Mutations in a nanobody modelled against a Gloeocapsa DUF4168 protein

The target, a DUF4168 domain-containing protein from an unclassified Gloeocapsa (possibly a single domain of it), had the sequence: MYLRRLCYLTLIASLVTYSISISAQSVDEQQINMYAQAALEIETHRQRAYQEIQTILGKTPPPIVCNQPRSYNSLPAAAEKVAISYCQTSENIVEKSGLTVTEFNQITQKISEDQELERRVQNVIIELQKP

The starting binder, a nanobody (VHH), had the sequence: QVQLQESGGGLVQPGGSLRLSCAASGRTELIIEMSWFRQAPGKEREFVATAYWIGPGTFYADSVQGRFTVSRDNAKNTVYLQMNSLKPEDTAVYYCAILRLSLGEFEYYYWGQGTQVTVSS

Predicted structure:
């Protein structure tokens, strides 16, 4: 009886520690640098694509989500072509940075949930924009 | 998360000028553009102008090109819209909006409350 209670306490403590460790995720400095470089390069292409689609439509483009073809496949053919080209270019930029598209999107999601990570990414972007 | 405060609207005669301001506060990290939109009674909200935070670029709707100038003050997280040669068709509620990179999967604009601009004789 006494030994059985001690075993339960030990197991509970181990499970709690293990669960906390597994749920803790972070983005390291190398990933932040790769993410920031890719995001900054993509932004140049996003601005051009946005302007071109707006000119074709004669109005504000709808939200375009590259991993959701339904966000752009109902656009007029010329605007859809611009969206496809932009999304291909963005994917290539991410992969050249050293991140997979999955990793890039995971980091994007983590930034939305973590203001301190957001600040760290902002600081890298600022440094990259210095002459 | 982000609060946007527009100011500078009012009543002005045709041919007159106004200068709008929009200040962002709160979570202002990774702002990548600040934009002006407008909505006239009975019409859809339409794009007016954008100031980009990445690079020096600006972009204008055809209807305001050459008459309106958008500018920014990065230290204040503020965008301005200088509106010259105003016409009655410029009458609208003008909204400030921002796009932030960290919302990332193509962040939706955050919107201000709007400021009324009325151009009439």
């Amino acid at each position: 009886m006494y030994l059985r209670r001690l075993c339960y306490l030990t197991l509970i403590a181990s499970l709690v520690t293990y669960s906390i460790s597994i749920s803790a995720q972070s983005v390291d400095e190398q990933q932040i640098n790769m993410y920031a470089q890719a995001a900054l390069e993509i932004e140049t292409h996003r601005q051009r694509a946005y302007q071109e689609i707006q000119t074709i439509l004669g109005k504000t483009p709808p939200p375009i989500v590259c991993n959701q073809p339904r966000s752009y496949n109902s656009l007029p053919a010329a605007a859809e072509k611009v969206a496809i080209s932009y999304c291909q270019t963005s994917e290539n930029i991410v992969e050249k940075s050293g991140l997979t598209v999955t990793e890039f999107n995971q980091i994007t999601q983590k930034i939305s949930e973590d203001q301190e990570l957001e600040r760290r990414v902002q600081n890298v972007i600022i440094e990259l924009q210095k002459p | 998360q982000v609060q946007l405060q527009e100011s500078g609207g009012g009543l002005v005669q045709p041919g007159g000028s106004l200068r709008l301001s929009c200040a962002a506060s709160g979570r202002t990290e990774l702002i990548i553009e600040m934009s002006w939109f407008r909505q006239a009674p009975g019409k859809e909200r339409e794009f007016v102008a954008t100031a980009y935070w990445i690079g020096p670029g600006t972009f204008y709707a055809d209807s305001v090109q050459g008459r309106f100038t958008v500018s920014r003050d990065n230290a204040k997280n503020t965008v301005y819209l200088q509106m010259n040669s105003l016409k009655p068709e410029d009458t609208a509620v003008y909204y400030c909006a921002i796009l932030r990179l960290s919302l990332g999967e193509f962040e939706y604009y955050y919107w201000g409350q709007g400021t009324q601009v009325t151009v009439s004789s």

The site was mainly helical, with a loop running through target Thr60 to Cys66. Initially, the binder's CDR1 loop met target Glu43, Arg46 and the helix around Glu118, CDR2 lay along target Leu40 to Gln51, and CDR3 reached target Ala39, Ile64 and Glu118. Numbering is sequential along each chain and follows no antibody scheme. All structures and changes in binding were computed, not measured. Each candidate was compared with the baseline, the best design up to that point.

The CDR3 mutation p.Leu103Asn was computed to be unfavorable and was discarded. Binder Leu103 had no persistent partner on the target, yet with asparagine the nanobody could not be placed reliably. The starting contacts did not explain this result.

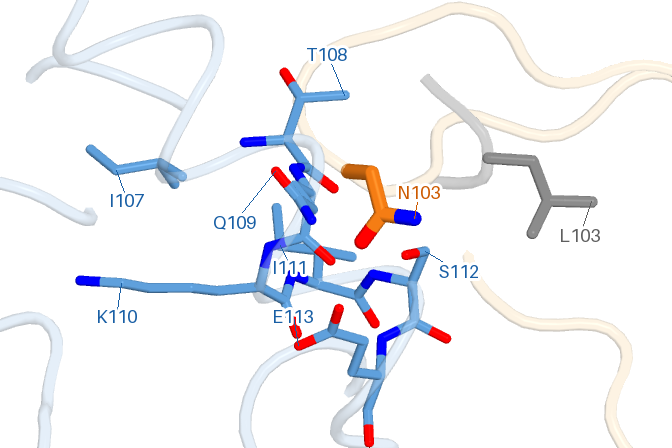
Overlay of p.Leu103Asn near target Ile107 to Glu113, with the old side chain gray, the new one orange and target residues blue. These views use one predicted model apiece and draw its polar contacts as dashes; some don't hold up in repeat predictions, and the text doesn't count them.

In CDR1, p.Glu29Gly came out ahead in the prediction and became the baseline. Binder Glu29 had rested against target Glu118, Arg119 and Gln122, bringing two negative charges together, whereas glycine only grazed target Ile111, Ser112 and Glu118. Binder Leu30 exchanged target Glu118 for Ile125, and binder Ile54 gained a backbone hydrogen bond to target Gln129. Relief of repulsion and crowding may have outweighed the loss of binder Arg27's salt bridge to target Glu118.

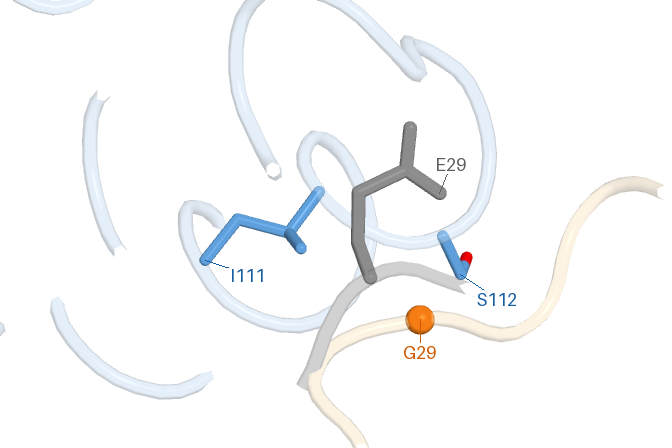
Overlay of p.Glu29Gly beside target Ile111 and Ser112.

A candidate combining p.Tyr52Ser in CDR2 with p.Arg100Lys, p.Leu103Tyr and p.Gly104Tyr in CDR3 was far inferior by the score and was dropped. In the baseline, binder Tyr52 engaged target Gln47 and Gln51, and binder Arg100 merely brushed target Ser112. Binder Leu103 now sat against target Ser90 and Phe104, while the backbone of binder Gly104 hydrogen-bonded to target Asn67. The candidate gave no dependable arrangement. Two added rings may have crowded CDR3, but no single mutation could be blamed.

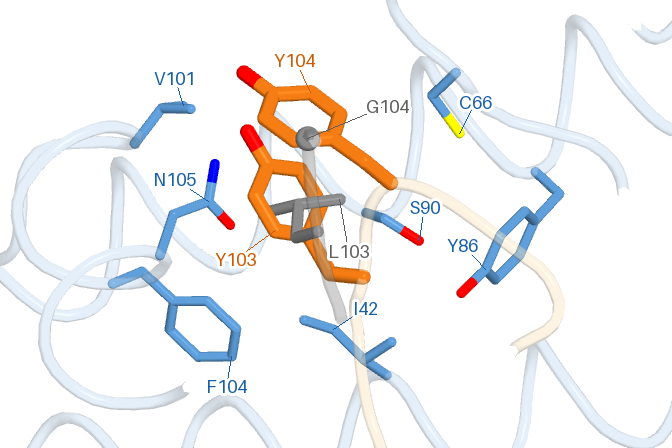
The p.Leu103Tyr and p.Gly104Tyr mutations among target Ile42, Cys66, Tyr86, Ser90 and Phe104.

With p.Gly55Asn in CDR2, the modelled interaction was essentially unchanged, and the baseline stood. Glycine had made glancing contact with target Gln129, while asparagine formed a hydrogen bond to target Thr44. Such a bond may only repay the cost of taking polar groups out of water.

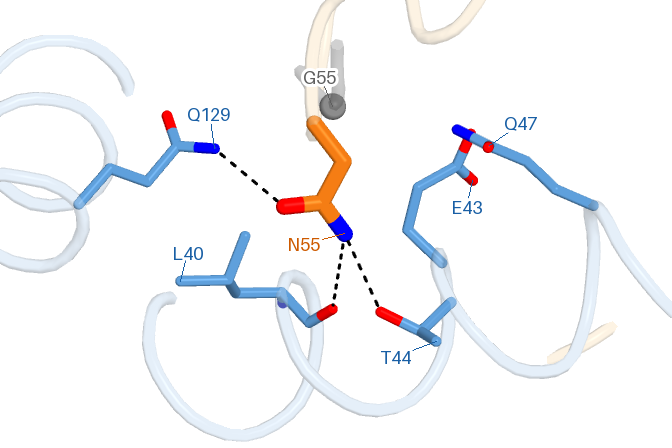
The p.Gly55Asn mutation with target Leu40, Glu43, Thr44, Gln47 and Gln129.

The CDR1 mutation p.Leu30Pro made the nanobody much less likely to bind, by the model, and was not kept. Binder Leu30 had made a nonpolar contact with target Ile125, and the proline candidate had no well-defined position on the target. Proline has less reach and restricts the backbone, either of which could have unseated this loop.

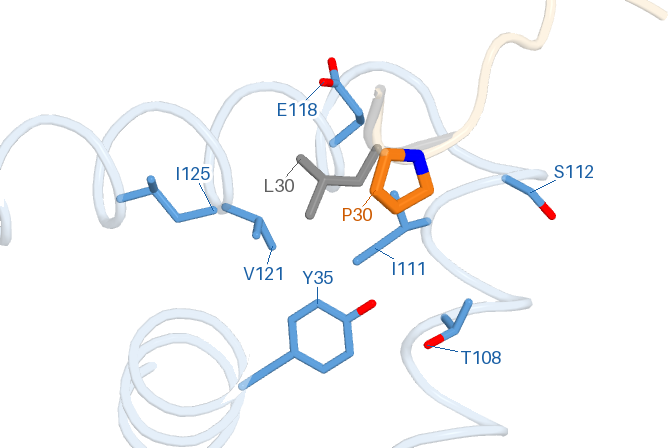
Overlay of p.Leu30Pro near target Tyr35, Ile111, Val121 and Ile125.

One position earlier, p.Gly29Pro came out far behind in the prediction, so glycine remained. The light contacts of binder Gly29 with target Ile111, Ser112 and Glu118 gave way to an uncertain complex. With so little direct contact to lose, the likelier cause was that the loop needed room or backbone angles that proline denied it.

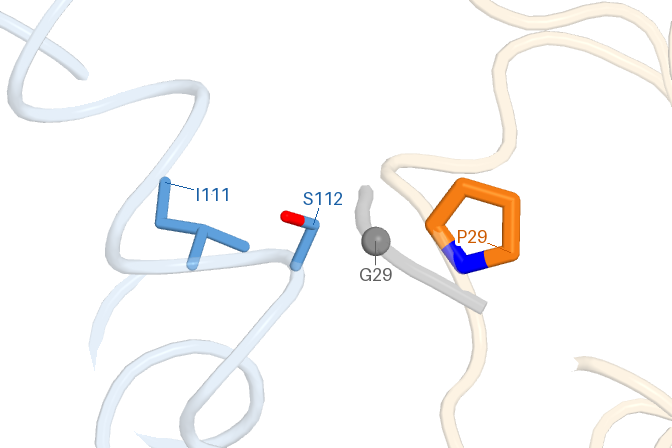
Overlay of p.Gly29Pro beside target Ile111 and Ser112.

Together, p.Tyr52Phe and p.Phe59Tyr in CDR2 and p.Leu101Glu and p.Gly104Ala in CDR3 were computed to be strongly unfavorable and were rejected. Binder Tyr52 and Gly104 had hydrogen-bonded to target Gln51 and Asn67, respectively. Binder Phe59 had leaned on target Gln54, and binder Leu101 on target Tyr35, Ala39 and Phe104. No trustworthy placement emerged afterward. Putting a charge into that nonpolar patch was a plausible cause, as was removing the tyrosine hydroxyl, but neither was tested alone.

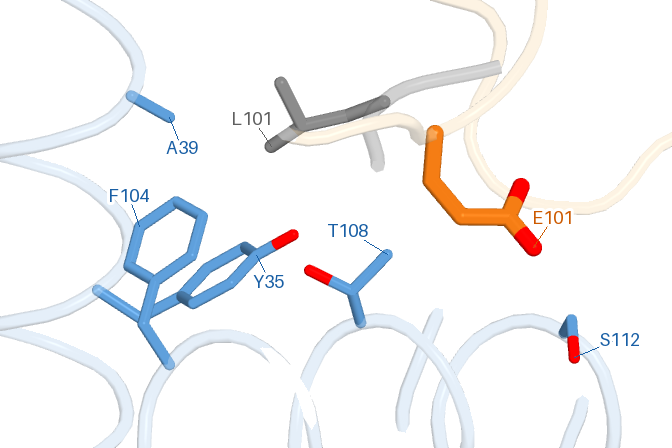
The p.Leu101Glu mutation with target Tyr35, Ala39, Phe104, Thr108 and Ser112.

When p.Gly29Gln was introduced in CDR1, the modelled interaction got weaker, and glycine again stayed. The binder shifted, and in place of glycine's faint contacts, glutamine lay against target Glu118, Arg119 and Gln122, as glutamate had. Binder Arg27 gained hydrogen bonds to the target backbone, but binder Leu30, Ile32 and Ile54 lost target Ile125, Arg46 and Gln129, respectively. Because glutamine is neutral, the preference for glycine seemed to involve size or flexibility, beyond any effect of charge.

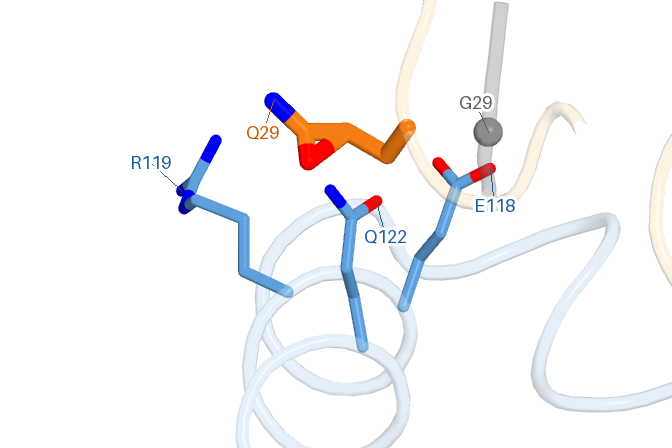
Overlay of p.Gly29Gln with target Glu118, Arg119 and Gln122.

A candidate carrying p.Leu30Ile, p.Gly55Asn and p.Glu105Asn, one in each CDR, was superior by the score and became the baseline. Binder Ile30 kept leucine's contact with target Ile125 and added target Ile111 and Val121, a good chemical match for a branched hydrocarbon. Binder Asn55 touched target Glu43 and hydrogen-bonded to target Thr44, Gln47 and the Leu40 backbone. Binder Asn105, like the glutamate before it, only skimmed the region around target Val65. Since p.Gly55Asn alone had been neutral, the gain presumably required at least one of the other mutations.

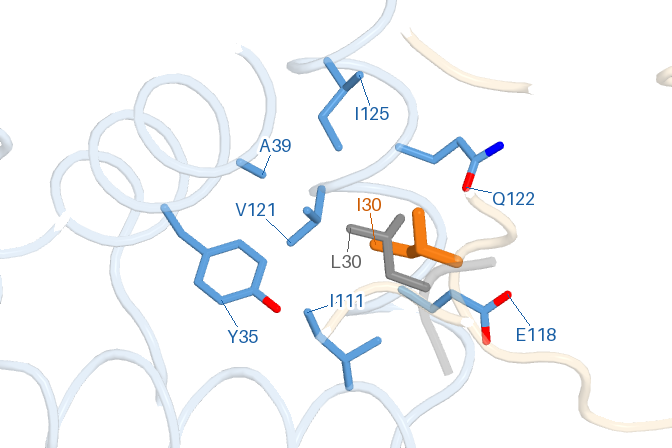
The p.Leu30Ile mutation among target Tyr35, Ile111, Val121 and Ile125.

The CDR2 mutation p.Ile54Leu came out level in the prediction and was not adopted. Leucine preserved the contacts with target Glu43 and Ile125 and the backbone hydrogen bond to target Gln47, although it lost target Leu40. The two isomers appeared to cover this surface about equally well.

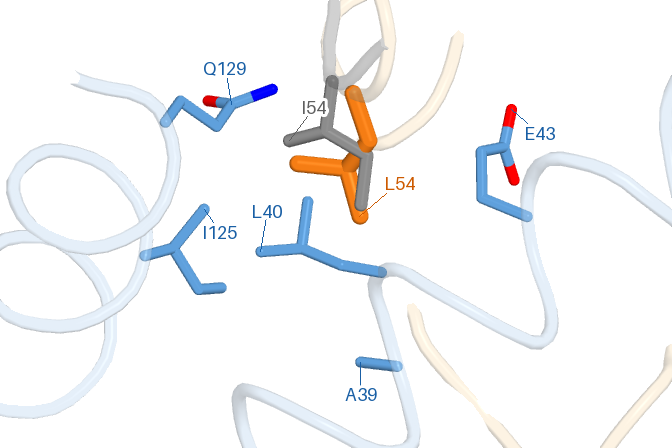
The p.Ile54Leu mutation near target Leu40, Glu43, Ile125 and Gln129.

In CDR3, p.Gly104Pro made the nanobody more likely to bind, by the model, and was carried forward. Binder Gly104 had shared a main-chain hydrogen bond with target Cys66. Proline instead set its ring against target Cys66 and Phe104, and its backbone hydrogen-bonded to target Tyr86. Nearby, binder Leu99 gained target Tyr50, while binder Leu101 and Leu103 gave up some contacts. In contrast to the CDR1 prolines, this one may have stiffened a suitable loop shape while adding nonpolar surface beside an aromatic ring.

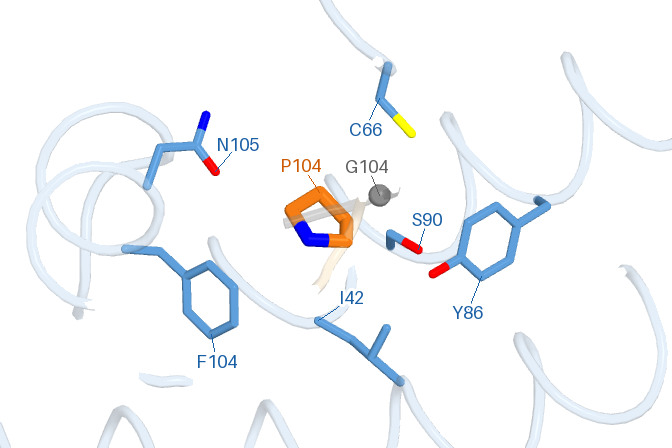
The p.Gly104Pro mutation among target Ile42, Cys66, Tyr86 and Phe104.

Further along CDR3, p.Phe106Gly was inferior by the score, leaving the baseline intact. Binder Phe106 had nestled among target Arg46, Ala49, Tyr50, Ile53, Pro61, Ile64 and Tyr86, and had paired its backbone with that of target Ile64. Glycine retained none of this and only brushed target Val65. Emptying a largely hydrophobic pocket while also losing the backbone bond probably accounted for the decline.

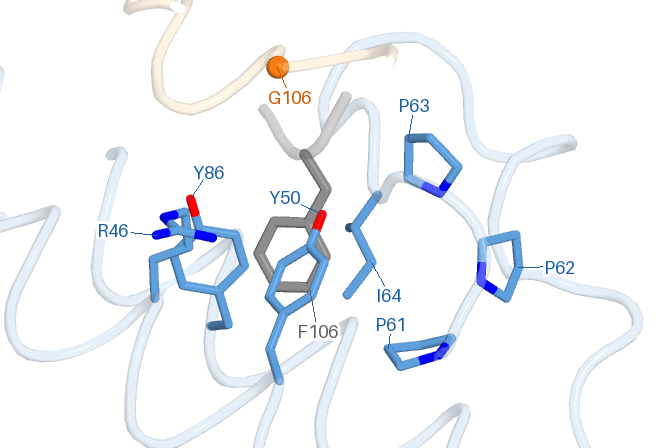
The p.Phe106Gly mutation with target Arg46, Tyr50, Pro61, Ile64 and Tyr86.

The combination of p.Ile32Leu in CDR1, p.Ile54Leu in CDR2, and p.Phe106Gly and p.Glu107Gly in CDR3 was computed to be favorable, and all four entered the baseline. Binder residue 32 moved from target Glu43 to Arg46, while binder Leu54 kept isoleucine's contacts. The aromatic contacts of binder Phe106 were again lost, but this time glycine held the main-chain hydrogen bond with target Ile64. Binder Glu107 had lacked a stable partner, and its replacement grazed target Pro63. Binder Leu101 also gained target Ile111. Adjacent glycines may have let CDR3 follow the target loop, although the contributions were not separated. A mutation that was costly alone was thus accommodated in company.

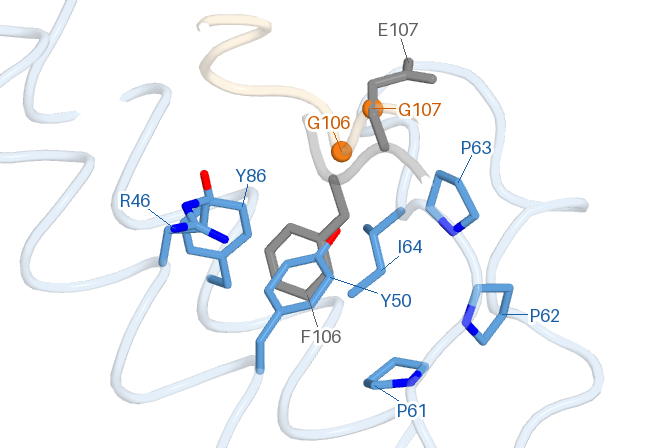
The p.Phe106Gly and p.Glu107Gly mutations beside target Arg46, Tyr50, Pro61 to Ile64 and Tyr86.

With p.Leu54Phe in CDR2, the candidate was equivalent by the score, and leucine was retained. The ring kept target Ile125 and traded target Glu43 for Leu40 and Gln129, and the backbone bond to the latter persisted. Neighboring binder Asn55 lost its hydrogen bonds to target Leu40 and Thr44, so gains and losses may have cancelled.

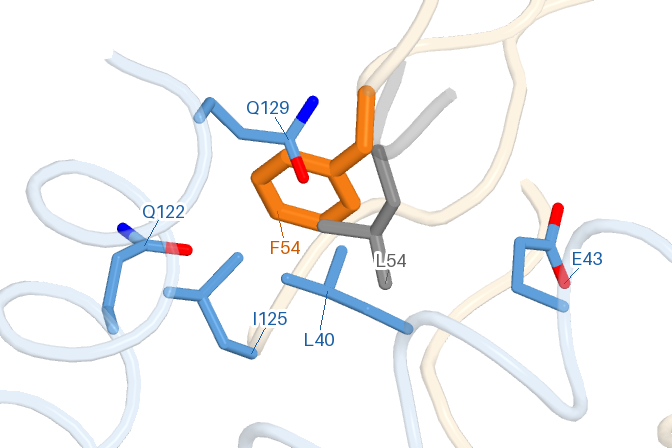
The p.Leu54Phe mutation near target Leu40, Glu43, Ile125 and Gln129.

Also in CDR2, p.Tyr52Asn made the modelled interaction much weaker and was set aside. Binder Tyr52 had lain along target Gln47 and hydrogen-bonded to target Gln51. Asparagine still touched target Gln47, and even bonded to it, but no longer reached Gln51. Binder Ile30, Asn55 and Leu101 also lost contacts, despite gains elsewhere in CDR1. This suggested that tyrosine's broad ring and distant hydroxyl suited the two glutamines better than a short amide did.

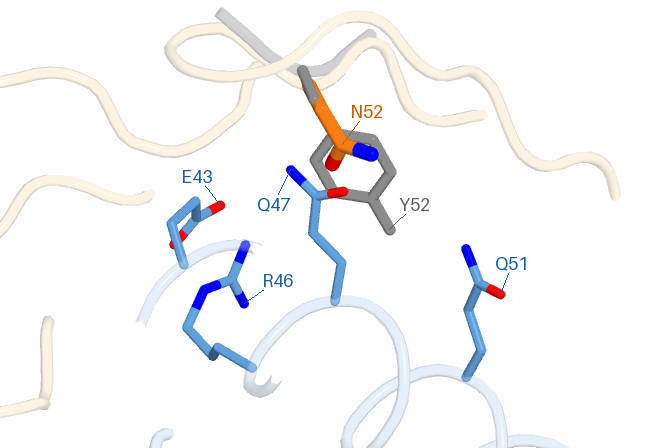
The p.Tyr52Asn mutation with target Glu43, Arg46, Gln47 and Gln51.

The CDR3 mutation p.Asn105Thr came out far behind in the prediction and was not retained. By this stage, binder Asn105 rested on target Val65 and hydrogen-bonded to the backbone of target Cys66. Threonine lost that bond and scarcely met the valine, while binder Leu101 and Leu103 lost target Ile111 and Ala39, respectively. Although also polar, its shorter, branched side chain probably could not reproduce the amide's geometry.

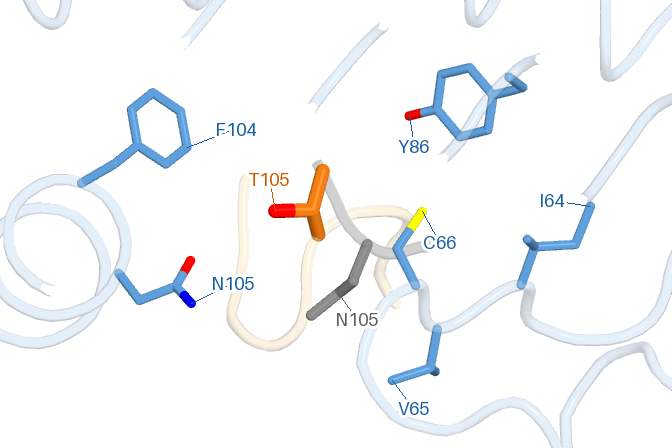
The p.Asn105Thr mutation beside target Ile64, Val65, Cys66 and Tyr86.

After p.Tyr108Ala in CDR3, the nanobody was about as likely to bind, by the model, and the baseline was kept. Binder Tyr108 had leaned against target Pro63, whereas alanine made no lasting contact. That ring contact apparently contributed little.

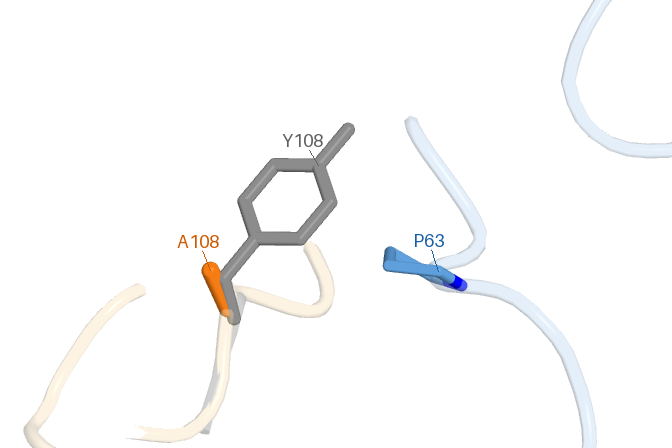
The p.Tyr108Ala mutation next to target Pro63.

The best design overall carried p.Glu29Gly, p.Leu30Ile, p.Ile32Leu, p.Ile54Leu, p.Gly55Asn, p.Gly104Pro, p.Glu105Asn, p.Phe106Gly and p.Glu107Gly. It came out far ahead of the starting nanobody in the prediction, with a confidently modelled interface. Its sequence was: QVQLQESGGGLVQPGGSLRLSCAASGRTGIILEMSWFRQAPGKEREFVATAYWLNPGTFYADSVQGRFTVSRDNAKNTVYLQMNSLKPEDTAVYYCAILRLSLPNGGYYYWGQGTQVTVSS

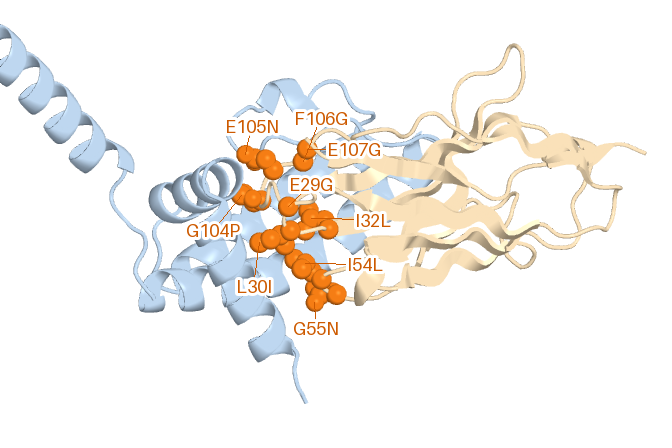
The whole final complex, with the target pale blue, the binder pale orange and side chains that differ from the start as orange spheres.

Overall, the predictions favored nonpolar side chains on the target's helices, supported by well-placed hydrogen bonds. In CDR1, this meant glycine at binder position 29 and an aliphatic residue at 30 facing target Val121 and Ile125. Binder Glu33 formed a salt bridge with target Arg46, though it was never varied. In CDR2, they favored binder Tyr52 across target Gln47 and Gln51, and accepted isoleucine, leucine or phenylalanine at binder position 54. In CDR3, the preferred design placed binder Leu101 against target Tyr35 and Ile111, binder Leu103 and Pro104 against target Phe104, and binder Asn105 at the backbone of target Cys66. Backbone pairing with target Ile64 appeared valuable at binder position 106, whereas the ring at binder position 108 was dispensable.

The predictions disfavored proline at binder positions 29 and 30, long polar side chains at 29, asparagine at 52 or 103, threonine at 105, and glycine at 106 without accompanying changes. On weaker evidence, from combined mutations only, they also argued against an acid at binder position 101 and bulky rings at 103 and 104.